# Substitutions in a nanobody modelled against a UPF0435 protein

The starting design was a nanobody (VHH) that sat against a largely helical face of the UPF0435 protein SAMN05421781_0225, from Bacillaceae. All structures and effects described here were predicted, and none was measured.

Target sequence: MSLEQANRDNLDYMITDLQKKLQIVNVSVMKPEHFDVDQYHEIKEIYDMVDSKNNISVSEMQAIVSELGHLRKG

Starting design: EVQLVESGGGVVQPGGSLRLSCAASGFRFFIFRMYWYRQAAGIERELIATIDHRGITEYVDSVKGRFTISRDNSENTMYLQMNSLRAEDTGLYYCARRKGISPDDMYWGQGTLVTVSS

The two are predicted to dock like this:
Amino acid sequence: MSLEQANRDNLDYMITDLQKKLQIVNVSVMKPEHFDVDQYHEIKEIYDMVDSKNNISVSEMQAIVSELGHLRKG
Amino acid sequence: EVQLVESGGGVVQPGGSLRLSCAASGFRFFIFRMYWYRQAAGIERELIATIDHRGITEYVDSVKGRFTISRDNSENTMYLQMNSLRAEDTGLYYCARRKGISPDDMYWGQGTLVTVSS
């Protein structure tokens, strides 16, 4: 799947896959609808960084979740 | 808020060297690709170098072999080492991070002036 095009479907995929990769138990705090397509590049930067790593430390995970929290709407 | 502050600019003779710094705050620096741009008087800003979260670098042809971009994630700082400077390298140097969907939609610093003059 190519994530090069900035669209709703690709954004939804990245958020959903991030939930899995970050082992988020309470998905209500990070749903695809909480993010706007105009945030695509910032979300993709986070996604690509997470996707490139085999292991994410606890401190890295906390920083990633914090950054996603700053980007979510409302 | 996202803030980027460049420093290290100055006046140098042709063939000289300068090292620029970009201090970042207001975001988790280690996550993001960072960019150096420059702008000579009367022309648009041009991308010159970029570095991703892994430290993988890319350069435009006009600076390859002369400029080196690097980052120190523990200090939230990006650097540009500029060697073998030429008169055409004169300009304002900006660090940047992508903000929105358009490539032109960036967080910018205020810039640091580099003057290469004999």

Residues are numbered sequentially along each chain, without an antibody numbering scheme. In CDR1, the first binding loop, R28 lay against target A63 and E67, F30 against E60 and A63, I31 among I46, M49, I64 and E67, and F32 against E45 and E67. The backbones of binder R28 and R33 formed hydrogen bonds to target E67 and E45, respectively. In CDR2, H53 met target M49 and S52. In CDR3, R97 paired with target E42, R98 engaged H41, and I101 reached A6.

Each design was built from, and compared with, the best one so far, called the incumbent.

## 1. Position 97

The substitution of R to Y at position 97, in CDR3, was predicted to weaken binding greatly. The arginine had formed a salt bridge with target E42, whereas the tyrosine design could not be placed reliably. Tyrosine has no positive charge to offer a glutamate, which probably accounts for the loss.

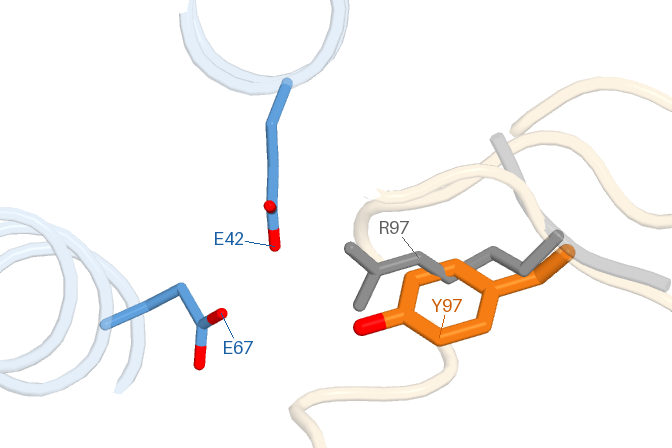
R to Y at position 97, with the old side chain in gray, the new one in orange, and target E42 and E67 in blue. Here and below, any dashes link polar atoms that lie close in one sampled model; the text counts only contacts that most of the models share.

## 2. Position 98

Changing R to L at position 98, also in CDR3, left predicted binding about the same. Leucine gave up the hydrogen bond to target H41 but lay against both H41 and E45. Binder R97 gained packing with target E42, and binder I101 with target V37. These contacts may have offset the missing bond. The substitution was not kept.

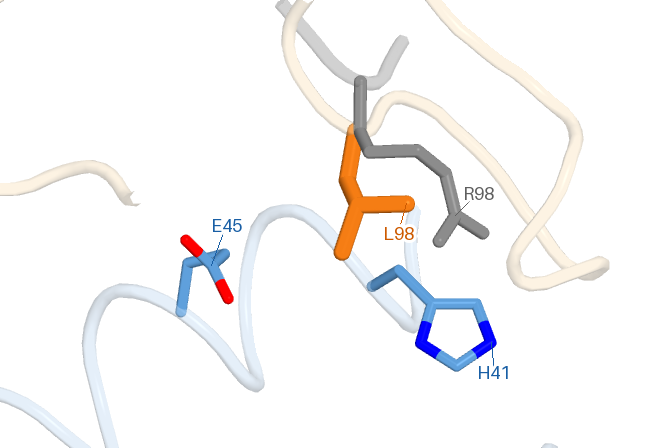
R to L at position 98, beside target H41 and E45.

## 3. Position 30

With F to V at position 30, in CDR1, the design was expected to be a weaker binder. The phenyl ring had rested on target E60 and A63, and no dependable arrangement emerged with valine. Although hydrophobic, valine is short and branched, so it may have been unable to cover the same surface.

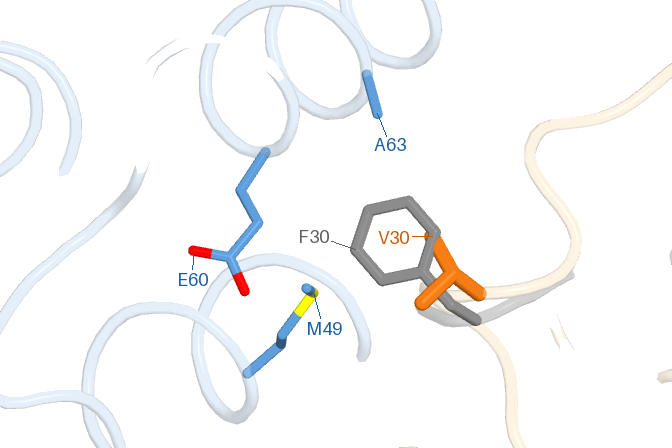
F to V at position 30, near target M49, E60 and A63.

## 4. Position 53

In CDR2, H to M at position 53 gave a design predicted to bind far more weakly. Histidine had leaned on target M49 while hydrogen bonding to S52. The methionine design's placement was uncertain. A flexible, nonpolar chain was plausibly a poor replacement for a ring that could satisfy hydrophobic and polar neighbours together.

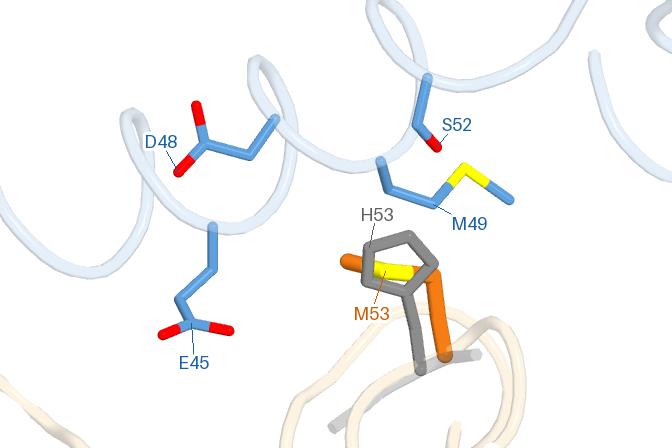
H to M at position 53, with target E45, D48, M49 and S52.

## 5. Position 57

The substitution of T to A at position 57, in CDR2, made no appreciable difference to predicted binding. Neither residue kept a consistent contact with the target, so trimming the side chain apparently cost the interface little. Threonine was retained.

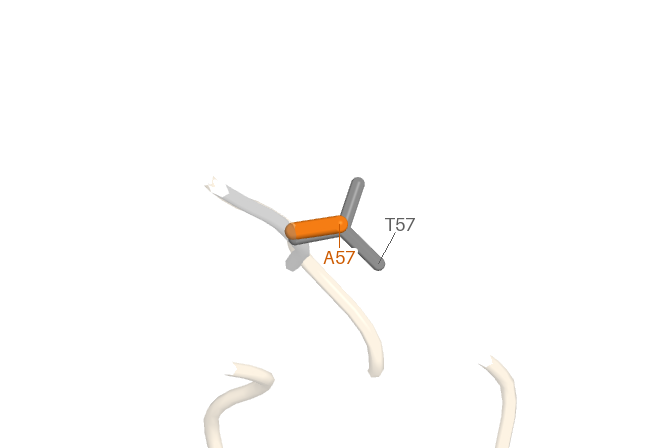
T to A at position 57, with no target residue near enough to be drawn.

## 6. Positions 32, 52 and 100

This design combined F to Y at position 32, D to N at position 52 and G to S at position 100, and was expected to be a weaker binder. Beforehand, F32 in CDR1 had lain against target E45 and E67, D52 in CDR2 had no lasting contact, and G100 in CDR3 had grazed target D38 and H41. The new complex was too uncertain to show which substitution mattered. The starting design remained the incumbent.

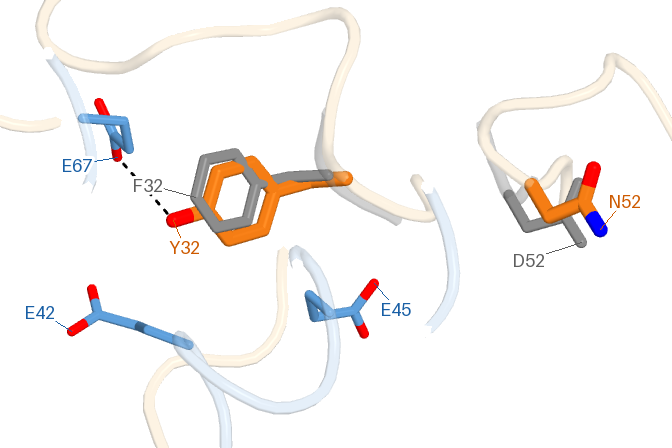
F to Y at position 32 and D to N at position 52, with target E42, E45 and E67.

## 7. Position 31

Changing I to M at position 31, in CDR1, was predicted to weaken binding. Isoleucine had nestled against the target's hydrophobic I46, M49 and I64, alongside E67, while the methionine design lacked a well-defined position. Since both side chains are nonpolar, this patch may prefer the compact, branched shape of isoleucine.

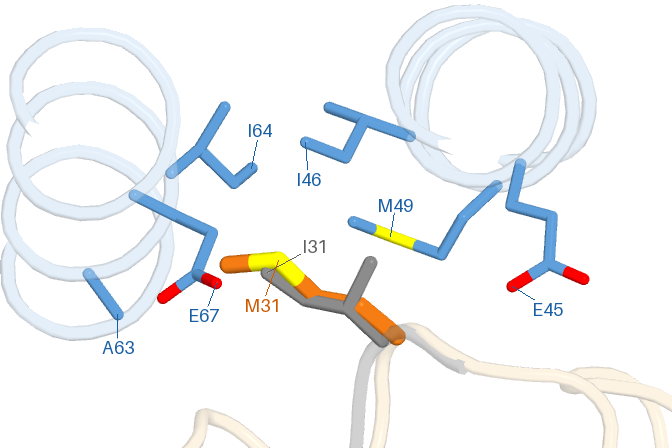
I to M at position 31, among target I46, M49, I64 and E67.

## 8. Positions 28, 32 and 100

Together, R to P at position 28, F to Y at position 32 and G to S at position 100 were predicted to strengthen binding, and this design became the incumbent. In CDR1, P28 still touched target E67 but lost the A63 contact and the backbone hydrogen bond, which proline cannot donate. Y32 kept the ring's contacts with target E45 and E67, reached E42, and added a hydrogen bond to E67. Binder S100 only brushed target D38 and H41, while binder H53 gained contact with target D48.

Proline may have stiffened the loop, and the tyrosine hydroxyl suits acidic surroundings, but no substitution was isolated. Design 6 had shared Y32 and S100, so the different outcomes involved position 28, position 52 or both.

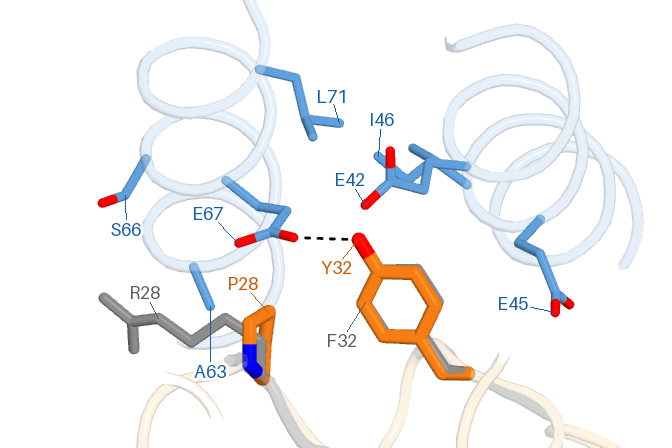
F to Y at position 32 and R to P at position 28, with target E42, E45, A63 and E67.

## 9. Position 101

With I to E at position 101, in CDR3, the design was expected to be a stronger binder. In the incumbent, isoleucine had rested against target Y40 and H41. Glutamate preserved those contacts, reached target A6 and formed a hydrogen bond to the H41 backbone. Its ability to accept that bond, which an isoleucine side chain lacks, probably helped. E101 was carried forward.

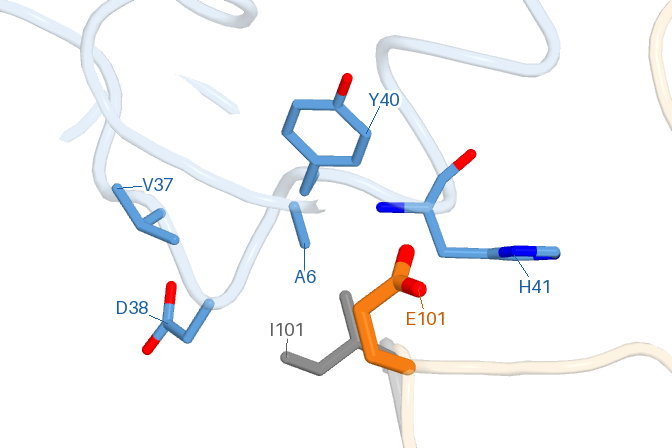
I to E at position 101, near target A6, Y40 and H41.

## 10. Positions 30, 97 and 107

The combination of F to D at position 30, R to I at position 97 and Y to H at position 107 was predicted to weaken binding sharply. Binder F30 had covered target M49, E60 and A63, while in CDR3, R97 had paired with target E42 and Y107 had skimmed it. No reliable complex emerged. Adding an acid and removing a base near target glutamates were both plausible causes, though their effects could not be separated.

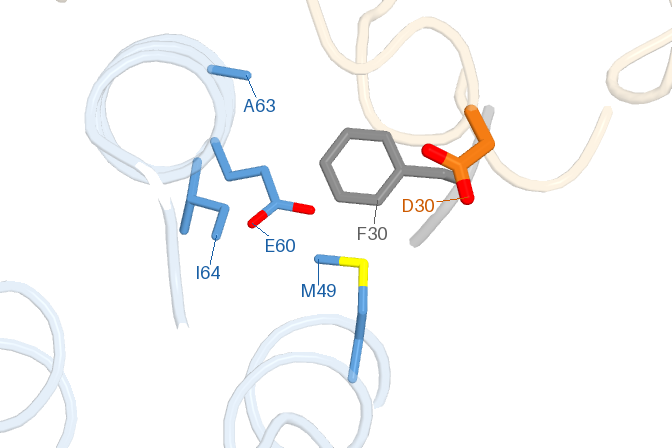
F to D at position 30, with target M49, E60, A63 and I64.

## 11. Position 32

Changing Y to K at position 32 produced what was expected to be a much weaker binder. Lysine formed a salt bridge with target E45, but tyrosine's packing across E42, E45 and E67 was gone, as was its hydrogen bond to E67. Even among glutamates, a complementary charge seemed to be worth less than a broad ring with a polar tip.

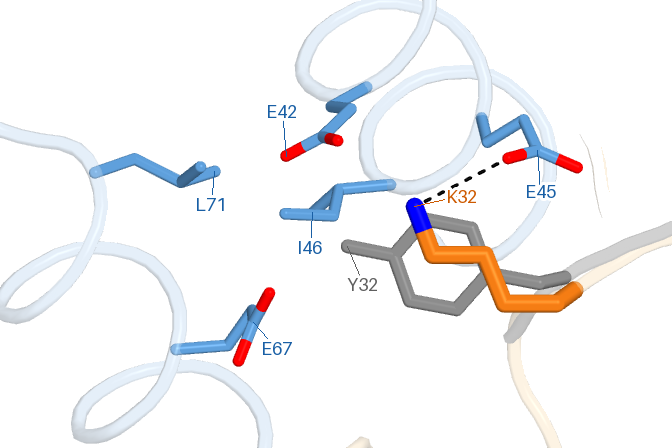
Y to K at position 32, beside target E42, E45 and E67.

## 12. Positions 27, 32 and 99

A design carrying F to N at position 27, Y to N at position 32 and K to Y at position 99 was predicted to bind far more weakly. F27 in CDR1 had made no consistent target contact, and K99 in CDR3 had only grazed target E42. Losing the binder's Y32 ring was therefore a likely contributor, but the uncertain placement left room for effects on loop shape from the other substitutions.

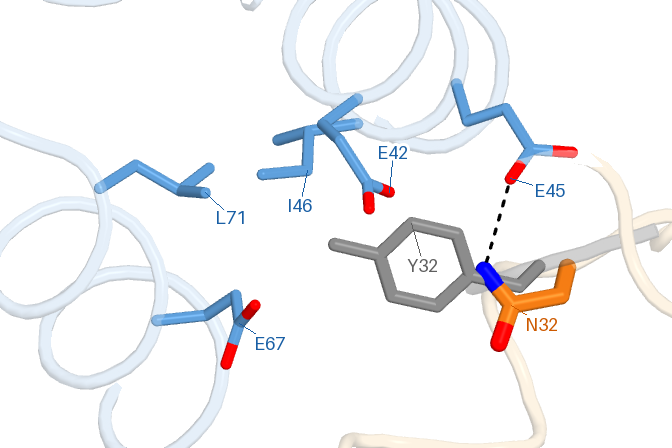
Y to N at position 32, near target E42, E45 and E67.

## 13. Positions 32, 98 and 100

The substitutions Y to G at position 32, R to S at position 98 and S to T at position 100 were together predicted to weaken binding greatly. They removed the ring lying on target E42, E45 and E67, shortened the side chain against H41, and altered a marginal contact near D38. The design had no dependable orientation. Lost packing and a more flexible CDR1 may both have contributed.

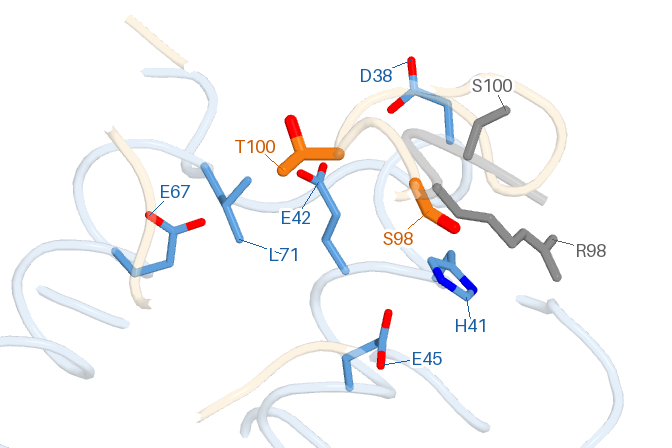
S to T at position 100 and R to S at position 98, overlaid on the earlier design's pose, with target D38, H41, E42 and E45.

## 14. Position 30

With F to K at position 30, the nanobody was expected to be a far weaker binder. The ring had spanned target M49, E60 and A63, and the lysine design could not be positioned with confidence. Any attraction to E60 apparently failed to repay the loss of a flat, nonpolar surface.

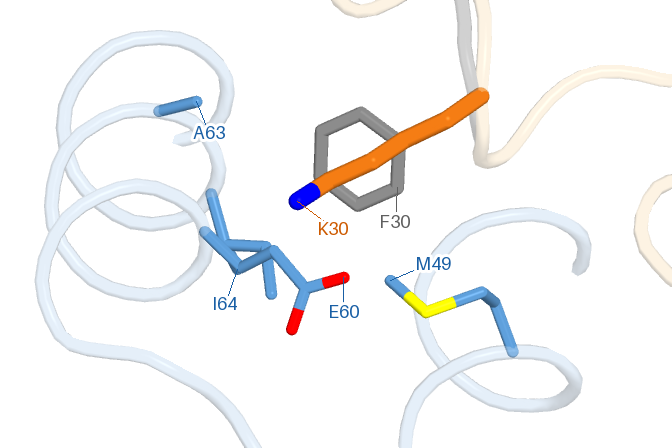
F to K at position 30, overlaid on the earlier design's pose, with target M49, E60, A63 and I64.

## 15. Position 30

The substitution of F to N at position 30 was predicted to weaken binding severely. No trustworthy arrangement replaced the ring's contacts with target M49, E60 and A63. Asparagine is small and polar, and its result, alongside those for valine and lysine, suggested that this site favors both bulk and hydrophobicity.

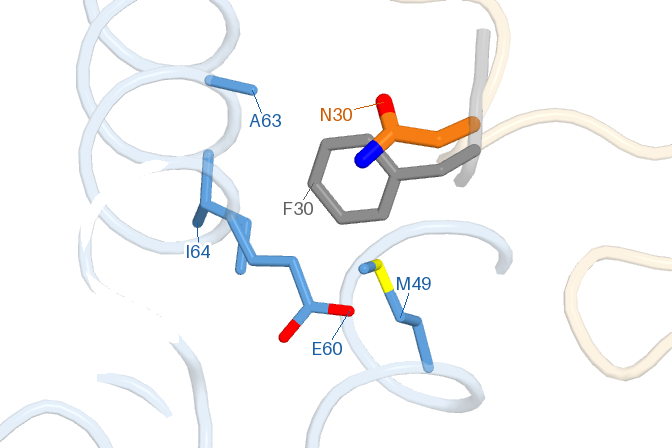
F to N at position 30, beside target M49, E60, A63 and I64.

## 16. Position 28

Changing P to N at position 28 gave a design expected to bind much more weakly. Proline had simply rested on target E67. Asparagine touched A63 as well, hydrogen bonded to the A63 backbone, and bonded to E67 through both its side chain and its backbone. Binder I31 also gained contact with target E67. These added contacts did not explain the result. Proline's value may have lain in restraining CDR1.

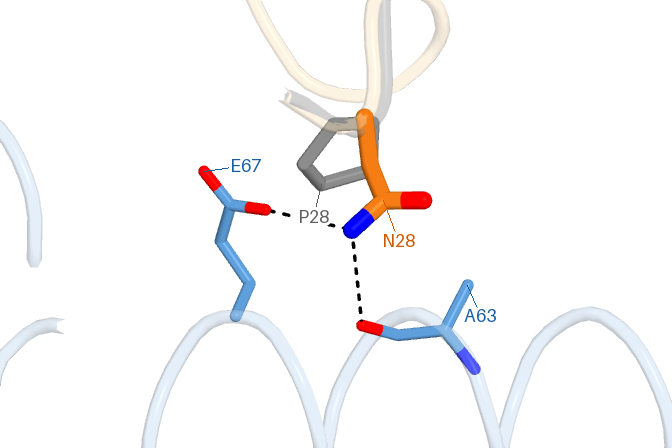
P to N at position 28, with target A63 and E67.

## 17. Positions 28, 32 and 99

This design joined P to R at position 28 and Y to F at position 32 with K to L at position 99, and was expected to be a weaker binder. R28 and F32 resumed their original contacts, so the tyrosine hydrogen bond to target E67 disappeared. L99 only skimmed target H41 and E42. Binder I31 exchanged target E45 for E67, and binder E101 lost target Y40 while gaining a hydrogen bond to H41. The outcome was consistent with a benefit from P28 and Y32, although L99 could also have been responsible.

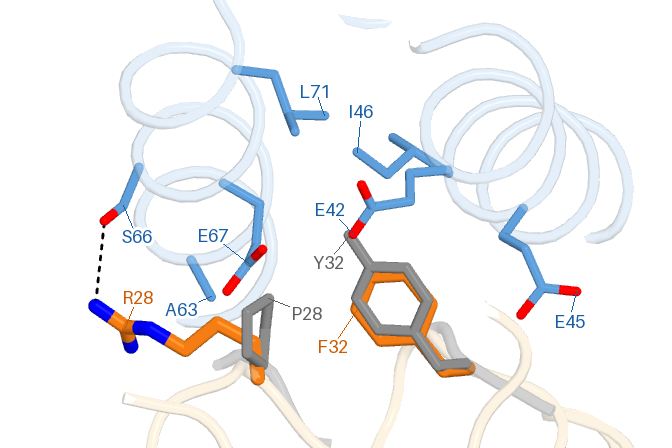
Y to F at position 32 and P to R at position 28, with target E42, E45, A63 and E67.

## 18. Positions 28, 98 and 100

Combining P to D at position 28, R to H at position 98 and S to N at position 100 was predicted to weaken binding greatly. Binder P28 had touched target E67, R98 had lain along H41, and S100 had brushed D38 and H41. The new placement was unreliable. Aspartate may have loosened CDR1 and repelled target E67, but its effect was not isolated. Design 9 remained the incumbent.

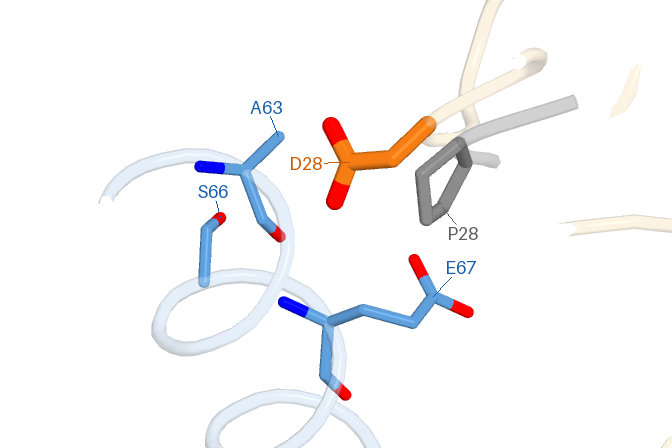
P to D at position 28, near target A63, S66 and E67.

## 19. Position 106

In CDR3, M to A at position 106 was predicted to strengthen binding, and the substitution was kept. Neither residue made a lasting target contact. However, binder R97 gained a salt bridge with target E67, and binder E101 gained a hydrogen bond to target H41 while leaving A6 and Y40. Binder I31 lost contact with target E45. The benefit was presumably indirect, with the smaller side chain letting CDR3 settle differently.

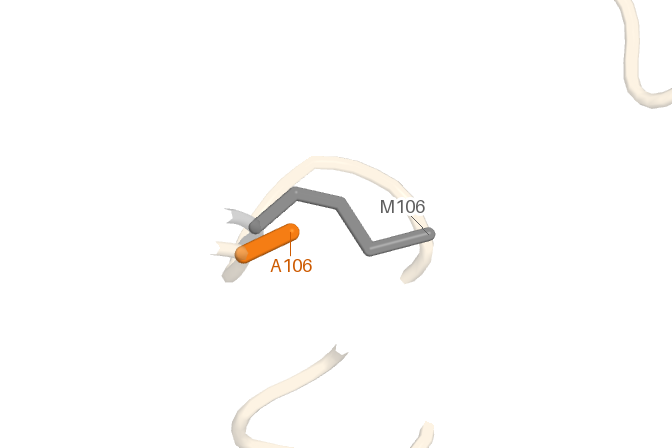
M to A at position 106, with no target residue near enough to be drawn.

## The final design and what the target favors

Design 19 was the best overall and was expected to be a far stronger binder than the starting design. It carried R to P at position 28, F to Y at position 32, G to S at position 100, I to E at position 101 and M to A at position 106.

Final design: EVQLVESGGGVVQPGGSLRLSCAASGFPFFIYRMYWYRQAAGIERELIATIDHRGITEYVDSVKGRFTISRDNSENTMYLQMNSLRAEDTGLYYCARRKSESPDDAYWGQGTLVTVSS

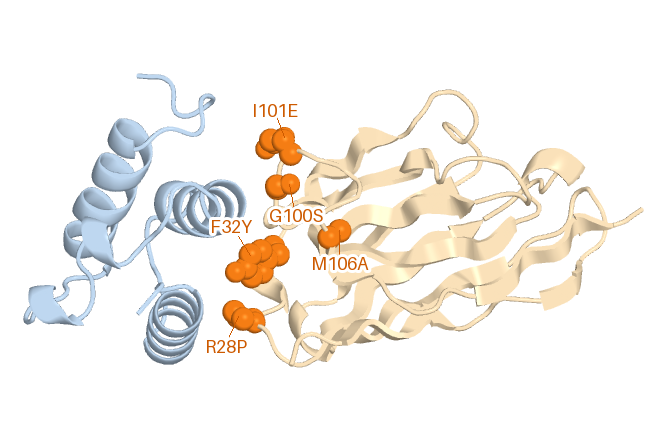
The whole final complex, with the target in pale blue, the binder in pale orange, and the side chains that differ from the start as orange spheres.

The predictions favored a CDR1 that packed closely against the target's helices. This meant a large hydrophobic ring at binder position 30, over target M49, E60, A63 and I64, and a branched isoleucine at position 31, against target I46, M49 and I64. Position 32 suited an aromatic residue, with tyrosine supplying a hydrogen bond to target E67, and position 28 suited proline, perhaps for its rigidity. The backbone of binder R33 held target E45.

Around this core, the predictions favored specific polar partners: binder H53 for target M49 and S52, a positive R97 for target E42 and E67, and a hydrogen bond acceptor at position 101 for target H41. A small residue at binder position 106 appeared to help indirectly. Positions 57 and 98 tolerated alanine and leucine, respectively, while the contribution of S100 remained unresolved.

The substitutions to avoid, on these predictions, were those that traded the rings at binder positions 30 and 32 for small or charged side chains, or that displaced P28, I31, H53 or R97. Although this face of the target is rich in glutamate, neither an added positive charge nor extra hydrogen bonds ensured stronger predicted binding.